Mutating an antibody Fv against a bacterial DUF951 protein

The starting design is an antibody Fv that sits across the strands and adjoining loops of its target, a bacterial DUF951 domain-containing protein. None of these binders has been made or assayed, and every structure and binding effect is a prediction.

Target sequence: MIEISAPIYLGDVVEMRKPHPCGGKQWEVVRVGADIGLVCLTCGRRVLLPRRNFARGVKKFIRRGTPPPAEQQIF

Starting design: VH: QVQLQESGPGLVKPSQTLSLTCSFSGFSNSTTLLYAGWIRQPSGKGLEWLAHILGNGYAFYNPSLKSRLTISKDTSKNQVSLKITSVTAADTAVYFCARLDPDTISFYSWGQGTLVTVSS VL: DIQMTQSTSSLSASVGDRVTITCRASQSISNELNWYQQKPGKAVKLLIYWASSLQSGVPSRFSGSGSGTDYTLTISSLQQEDFATYFCQQGYNAPLTFGQGTKLEIK

Numbering runs sequentially along each chain, not by an antibody scheme, and binder residues are marked heavy or light. Target Glu28 hydrogen-bonds with heavy Tyr35 in CDR-H1 and heavy Gly55 and Asn56 in CDR-H2, with heavy Leu54 alongside. Heavy Tyr58 and Phe60 cover target Leu41, and heavy Leu33 meets target Leu10. In CDR-H3, heavy Pro102 rests on target Val30, while heavy Asp103 forms salt bridges with target Arg31 and Arg46. Light Glu32 and Trp50 also engage target Arg46, and light Tyr92 lies against target Arg45.

(1) Heavy p.Tyr35Val, p.Asn56Phe and p.Asp103Arg together are predicted to diminish binding. The mutant cannot be placed reliably, so we must reason from the old contacts. Valine and phenylalanine side chains cannot hydrogen-bond to target Glu28, and the new arginine would probably repel target Arg31 and Arg46.

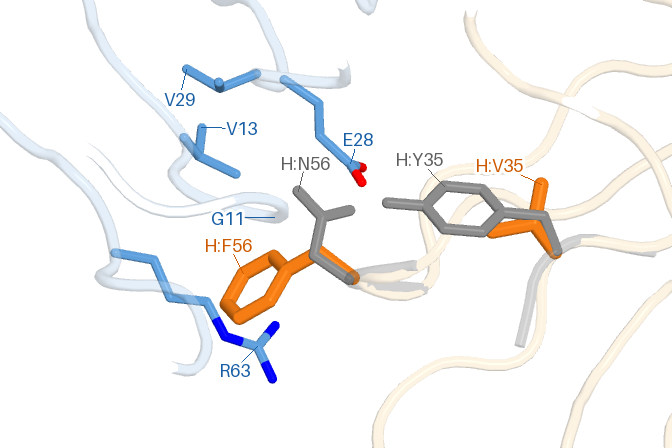
Heavy p.Asn56Phe and p.Tyr35Val are overlaid on the earlier pose, with old side chains gray, new ones orange, and target residues, including Val13 and Glu28, blue. Here and below, any dashes link polar atoms that lie close in one sampled model; the discussion ignores those that don't recur across predictions.

(2) Heavy p.Ser28Gly, p.Leu54Tyr and p.Tyr58Lys are disfavored by the calculation, leaving the starting design as the current lead. No dependable pose emerges. Heavy Ser28 has no stable contact to lose, but tyrosine may crowd target Glu28, and lysine may poorly replace a ring that covers target Leu41 and hydrogen-bonds to Gln26.

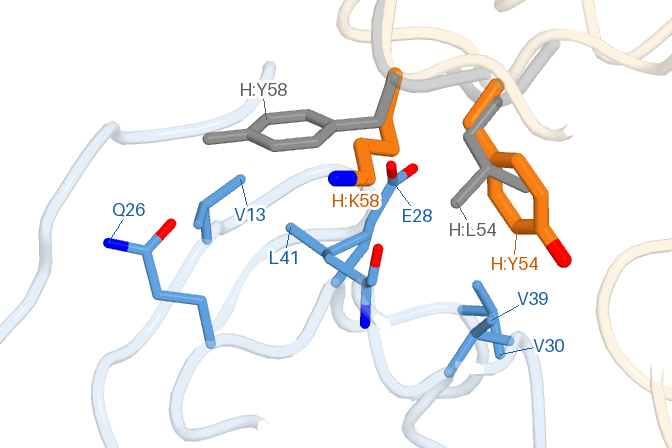
Heavy p.Leu54Tyr and p.Tyr58Lys are overlaid on the earlier pose near target Gln26, Glu28 and Leu41.

(3) Heavy p.Asn29Tyr, p.Thr31Val and p.Asp101Asn are predicted to boost binding, and this mutant becomes the current lead. None of the new residues touches the target steadily, and of the old ones only heavy Thr31 grazes it, at Pro69. Heavy Leu33 gains packing against target Gly11, but the contacts do not really explain the improvement.

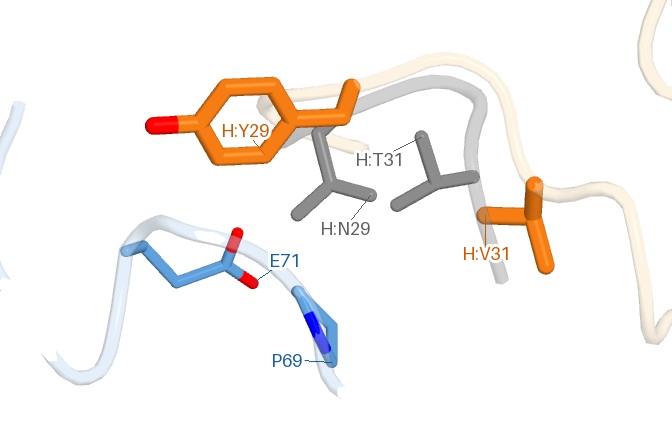
Heavy p.Thr31Val and p.Asn29Tyr appear with target Pro69 and Glu71.

(4) Heavy p.Leu33Tyr and p.Tyr58Val with light p.Ser30Gly are predicted to be harmless but no help, and are not kept. The new tyrosine preserves packing on target Leu10 and Gly11 and adds hydrogen bonds to the backbone of Leu10 and Thr66. Valine still reaches target Leu41. Light position 30 loses a faint contact with target Arg45, while light Glu32 regains its salt bridge to target Arg46. Gains and losses may cancel.

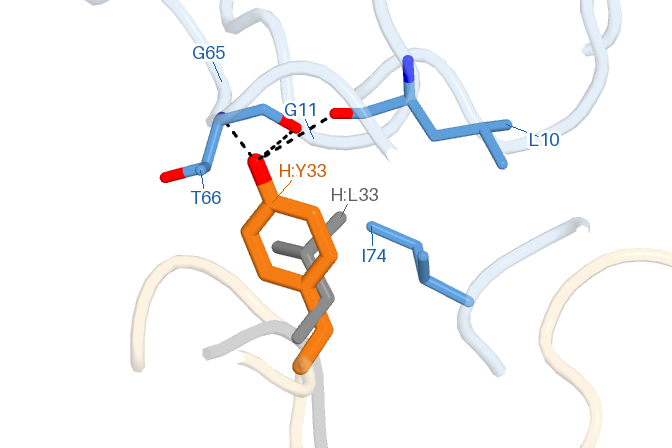
Heavy p.Leu33Tyr is shown beside target Leu10, Gly11 and Thr66.

(5) Heavy p.Leu33Pro underperforms the current lead in silico. Proline retains the contact with target Leu10 but gives up Gly11. Its shorter reach, or the constraint it puts on the CDR-H1 backbone, probably accounts for the cost.

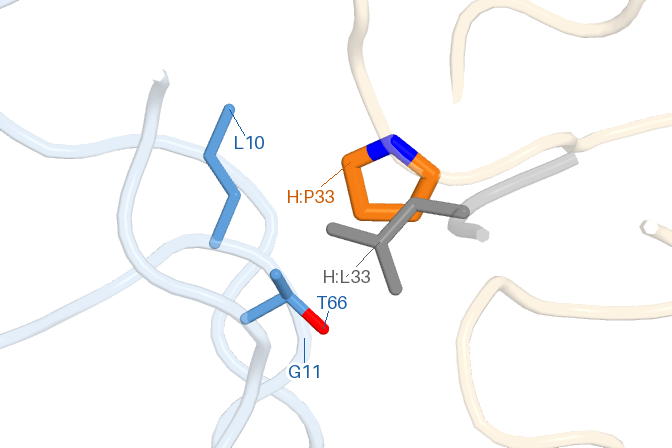
Heavy p.Leu33Pro is shown with target Leu10, Gly11 and Thr66.

(6) Heavy p.Tyr29Arg, p.Gly55Lys and p.Phe60Leu are predicted to be very harmful, and the docking becomes uncertain. Heavy Tyr29 makes no lasting contact, so the other sites are likelier culprits. Lysine could distort the backbone through which heavy Gly55 bonds to target Glu28, and leucine offers less surface than phenylalanine to target Leu41, Cys43 and Gly44.

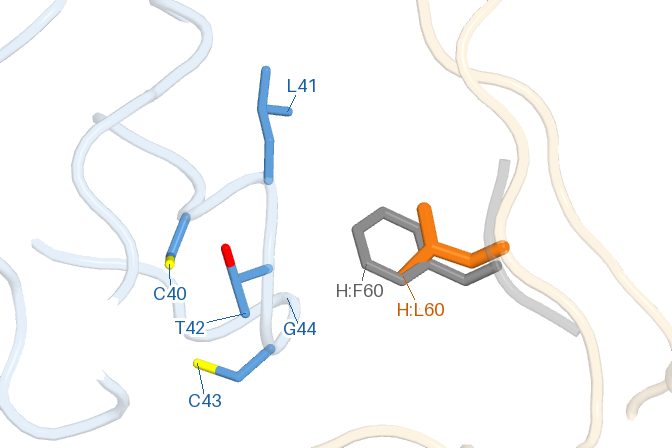
Heavy p.Phe60Leu is superposed on the earlier pose by target Leu41, Cys43 and Gly44.

(7) Heavy p.Tyr29Asn and p.Tyr35His with light p.Trp50Tyr are strongly disfavored by the calculation. No clear binding mode is found. In the current lead, light Trp50 only brushes target Arg31 and Arg46, so suspicion falls mainly on histidine being too short to preserve the bond from heavy Tyr35 to target Glu28.

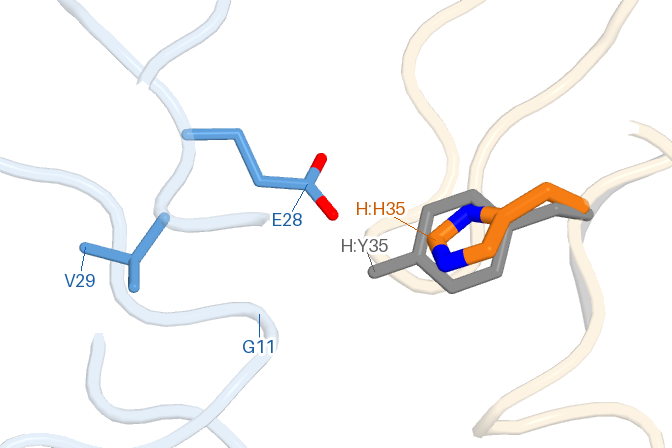
Heavy p.Tyr35His is superposed on the earlier pose near target Gly11, Glu28 and Val29.

(8) Heavy p.Tyr58Leu is predicted to diminish binding sharply. The tyrosine leans on target Leu41, and with leucine the complex is no longer modelled with confidence. Valine is tolerated here in mutant 4, albeit with other mutations, so a ring is not strictly required. The contacts leave this large loss unexplained.

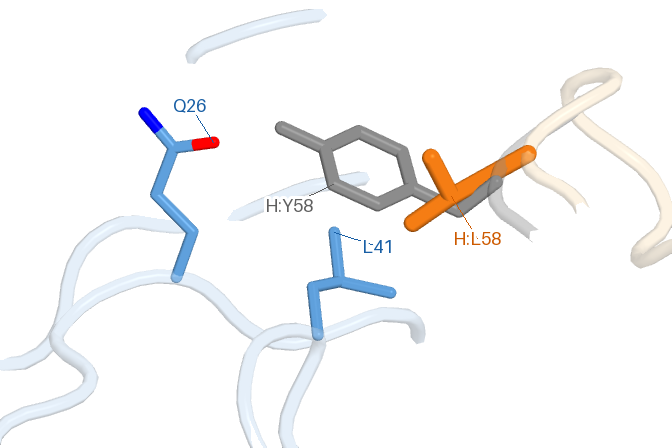
Heavy p.Tyr58Leu appears beside target Gln26 and Leu41.

(9) The mutant carrying heavy p.Tyr29Trp, p.Leu33Ser and p.Tyr35Arg underperforms badly in silico and has no trustworthy pose. Serine probably sacrifices packing on target Leu10 and Gly11. Arginine might seem a natural partner for target Glu28, but its flexible, charged side chain may not fit the space that tyrosine occupies.

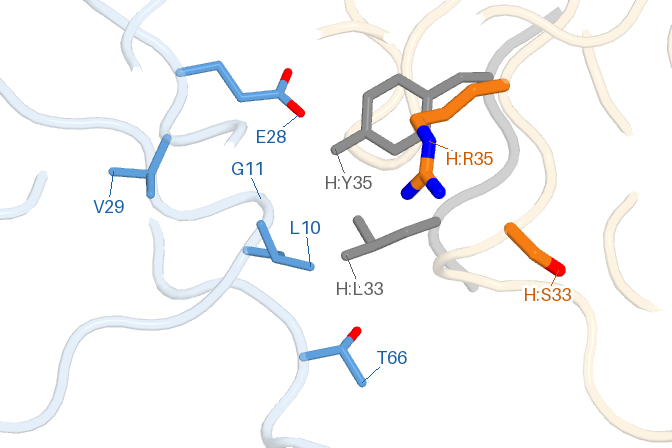
Heavy p.Leu33Ser and p.Tyr35Arg are laid over the earlier pose with target Leu10, Gly11 and Glu28.

(10) Heavy p.Ser30Pro, p.Leu33Ala and p.Asn56Glu are predicted to be harmful. The new geometry is uncertain, but glutamate would put a negative charge beside target Glu28, where asparagine supplies a hydrogen bond. Alanine would offer target Leu10 and Gly11 less surface, and proline could reshape CDR-H1 from a site without direct contact.

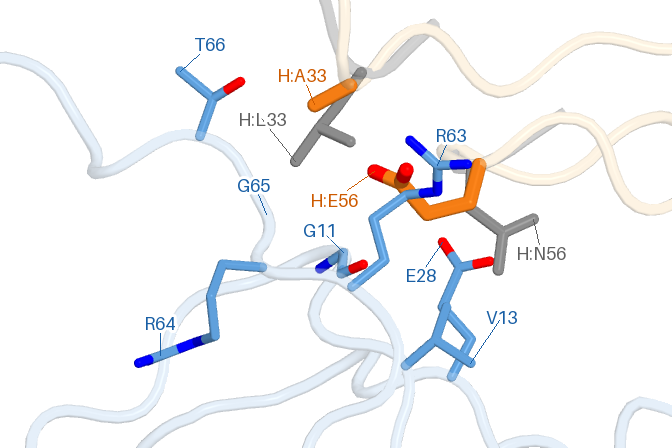
Heavy p.Asn56Glu and p.Leu33Ala are drawn with target Gly11, Val13, Glu28 and Arg63.

(11) Heavy p.Thr32Asn and p.Leu54Pro with light p.Tyr92Val are heavily disfavored by the calculation, and the Fv finds no convincing placement. Heavy Thr32 only skims target Thr66. More plausibly, proline disturbs CDR-H2 where it meets target Glu28, or valine fails to cover target Arg45 as the tyrosine does.

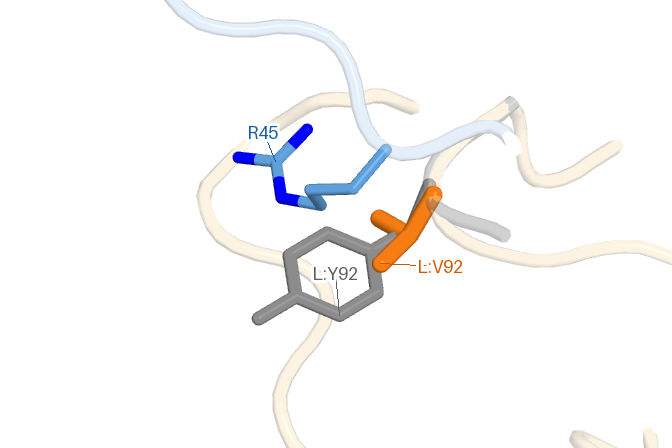
Light p.Tyr92Val is laid over the earlier pose beside target Arg45.

(12) Heavy p.Tyr35Thr is predicted to diminish binding greatly, again without a reliable pose. Threonine keeps a hydroxyl but presumably holds it too near the backbone to reach target Glu28. Here a change at heavy Tyr35 is enough by itself to account for a large loss.

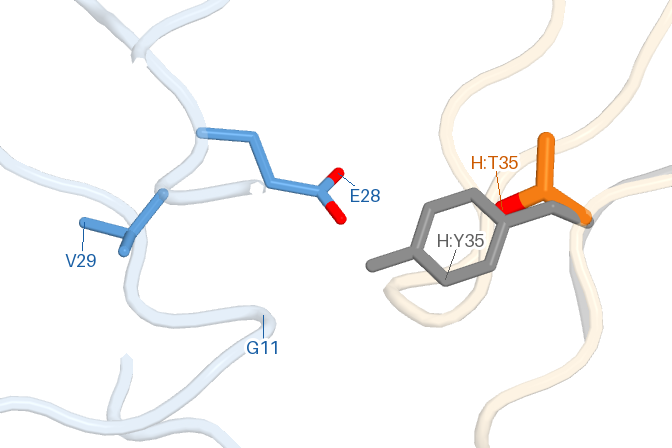
Heavy p.Tyr35Thr is overlaid on the earlier pose with target Gly11, Glu28 and Val29.

(13) Heavy p.Tyr35Gln, p.Phe60Gln and p.Pro102Met underperform by a wide margin in silico. The model is too uncertain to show new contacts. The mutations respectively threaten the hydrogen bond to target Glu28, the aromatic cover around target Leu41 and the fit against target Val30, and their effects cannot be separated.

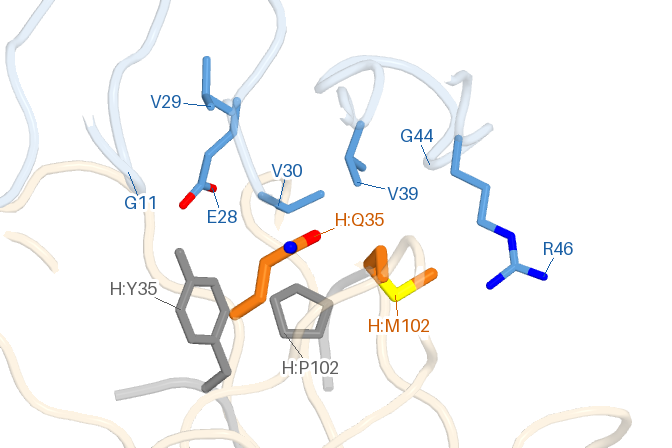
Heavy p.Pro102Met and p.Tyr35Gln appear with target Glu28, Val30, Val39 and Arg46.

(14) Heavy p.Tyr29Asn, p.Thr32Ile and p.Asn56Gln are predicted to boost binding greatly, and all pass into the current lead. Heavy position 29 reverts to its starting residue, still without steady contact. Isoleucine turns a glancing touch on target Thr66 into real packing. Glutamine loses asparagine's side-chain bond to target Glu28 and backbone bond to Arg63, but keeps the backbone bond to Glu28 and the packing on Val13 and Glu28. Longer by a methylene, it also lies against target Arg63 and hydrogen-bonds to the backbone of Gly11 and Arg64. Elsewhere, heavy Arg99 gains a bond to the backbone of target Phe75. Both larger side chains plausibly contribute.

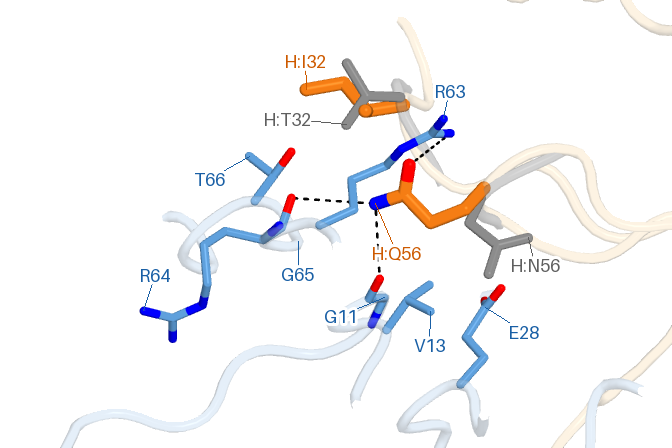
Heavy p.Asn56Gln and p.Thr32Ile are shown among target Gly11, Glu28, Arg63, Arg64 and Thr66.

(15) Light p.Ala94Met is predicted to be helpful and joins the current lead. Alanine scarcely reaches target Cys43, whereas methionine settles against target Gly44, probably because glycine leaves room for a long, flexible neighbor. Target Arg45 also changes partners, gaining a hydrogen bond with light Asn93 and losing a salt bridge with light Glu32.

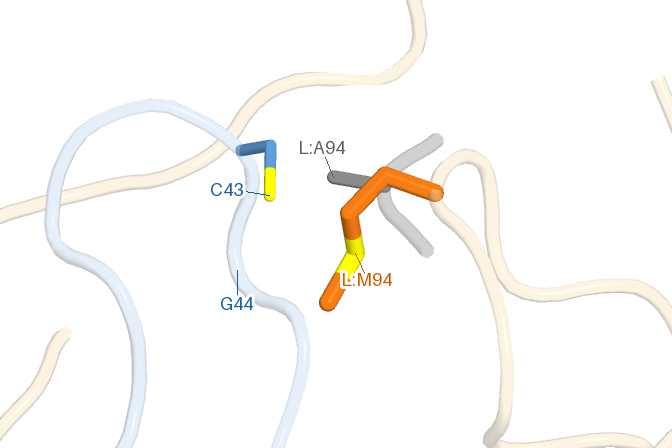
Light p.Ala94Met is drawn beside target Cys43 and Gly44.

(16) Heavy p.Gln56Gly is strongly disfavored by the calculation. Glycine makes backbone hydrogen bonds to target Glu28 and Arg63, but the side-chain bonds to Gly11 and Arg63 vanish, as does the packing on Val13, Glu28 and Arg63. This argues that the glutamine side chain itself matters.

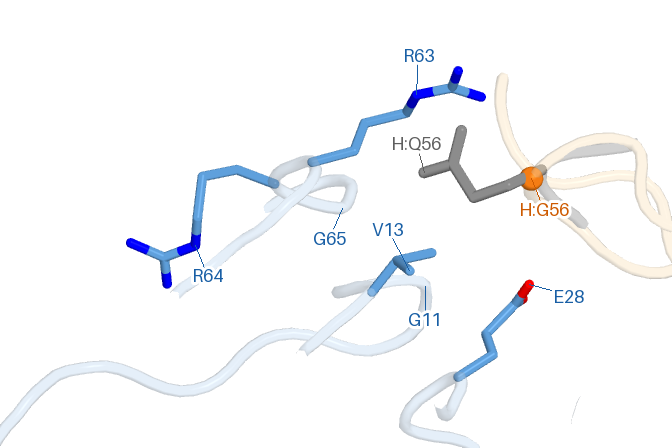
Heavy p.Gln56Gly appears with target Gly11, Val13, Glu28 and Arg63.

(17) Heavy p.Ile105Thr is predicted to leave binding about unchanged and is not adopted. Isoleucine rests against target Arg46 and threonine hardly meets it, which suggests that this CDR-H3 contact contributes little.

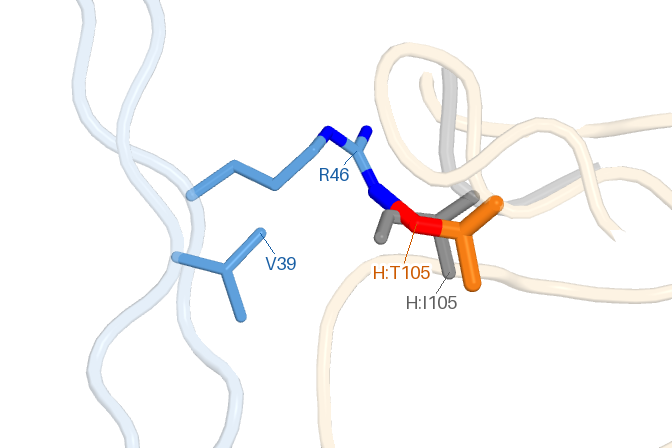
Heavy p.Ile105Thr is shown near target Val39 and Arg46.

The best design overall is mutant 15, which far outperforms the start in silico and has a confidently modelled interface. It carries heavy p.Thr31Val, p.Thr32Ile, p.Asn56Gln and p.Asp101Asn, together with light p.Ala94Met.

Final design: VH: QVQLQESGPGLVKPSQTLSLTCSFSGFSNSVILLYAGWIRQPSGKGLEWLAHILGQGYAFYNPSLKSRLTISKDTSKNQVSLKITSVTAADTAVYFCARLNPDTISFYSWGQGTLVTVSS VL: DIQMTQSTSSLSASVGDRVTITCRASQSISNELNWYQQKPGKAVKLLIYWASSLQSGVPSRFSGSGSGTDYTLTISSLQQEDFATYFCQQGYNMPLTFGQGTKLEIK

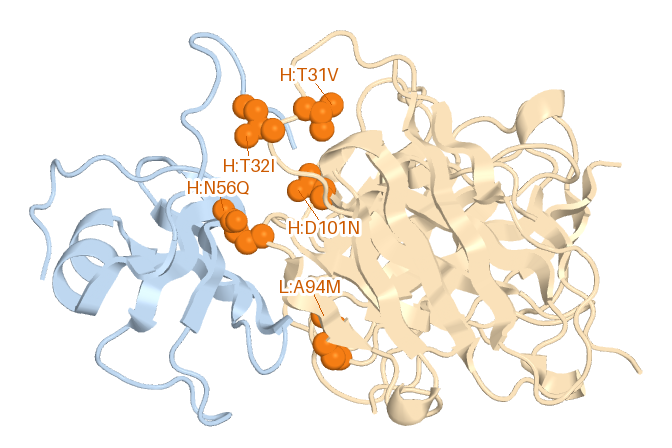
The final complex has the target in pale blue, the binder in pale orange, and side chains that differ from the start as orange spheres.

Against this target, the predictions favor a binder organized around target Glu28. The best-supported residues are heavy Tyr35, whose hydroxyl reaches that carboxylate, and heavy Gln56, a long, neutral amide that packs beside it while bonding to target Gly11 and Arg63. Around them, the predictions favor nonpolar surface: heavy Leu33 on target Leu10 and Gly11, heavy Tyr58 on target Leu41, light Met94 on target Gly44 and probably heavy Ile32 on target Thr66.

It also seems prudent to keep heavy Leu54 and Gly55 beside target Glu28, heavy Phe60 and Pro102 on the nonpolar patches, and acidic heavy Asp103 and aromatic light Tyr92 facing the target's arginines, although these are only ever mutated in combination. Heavy position 105 tolerates threonine. The predictions disfavor shortening heavy Tyr35 or Gln56, proline at heavy 33 and leucine at heavy 58. Less directly, they warn against placing an acid beside target Glu28 or a base opposite target Arg31 and Arg46.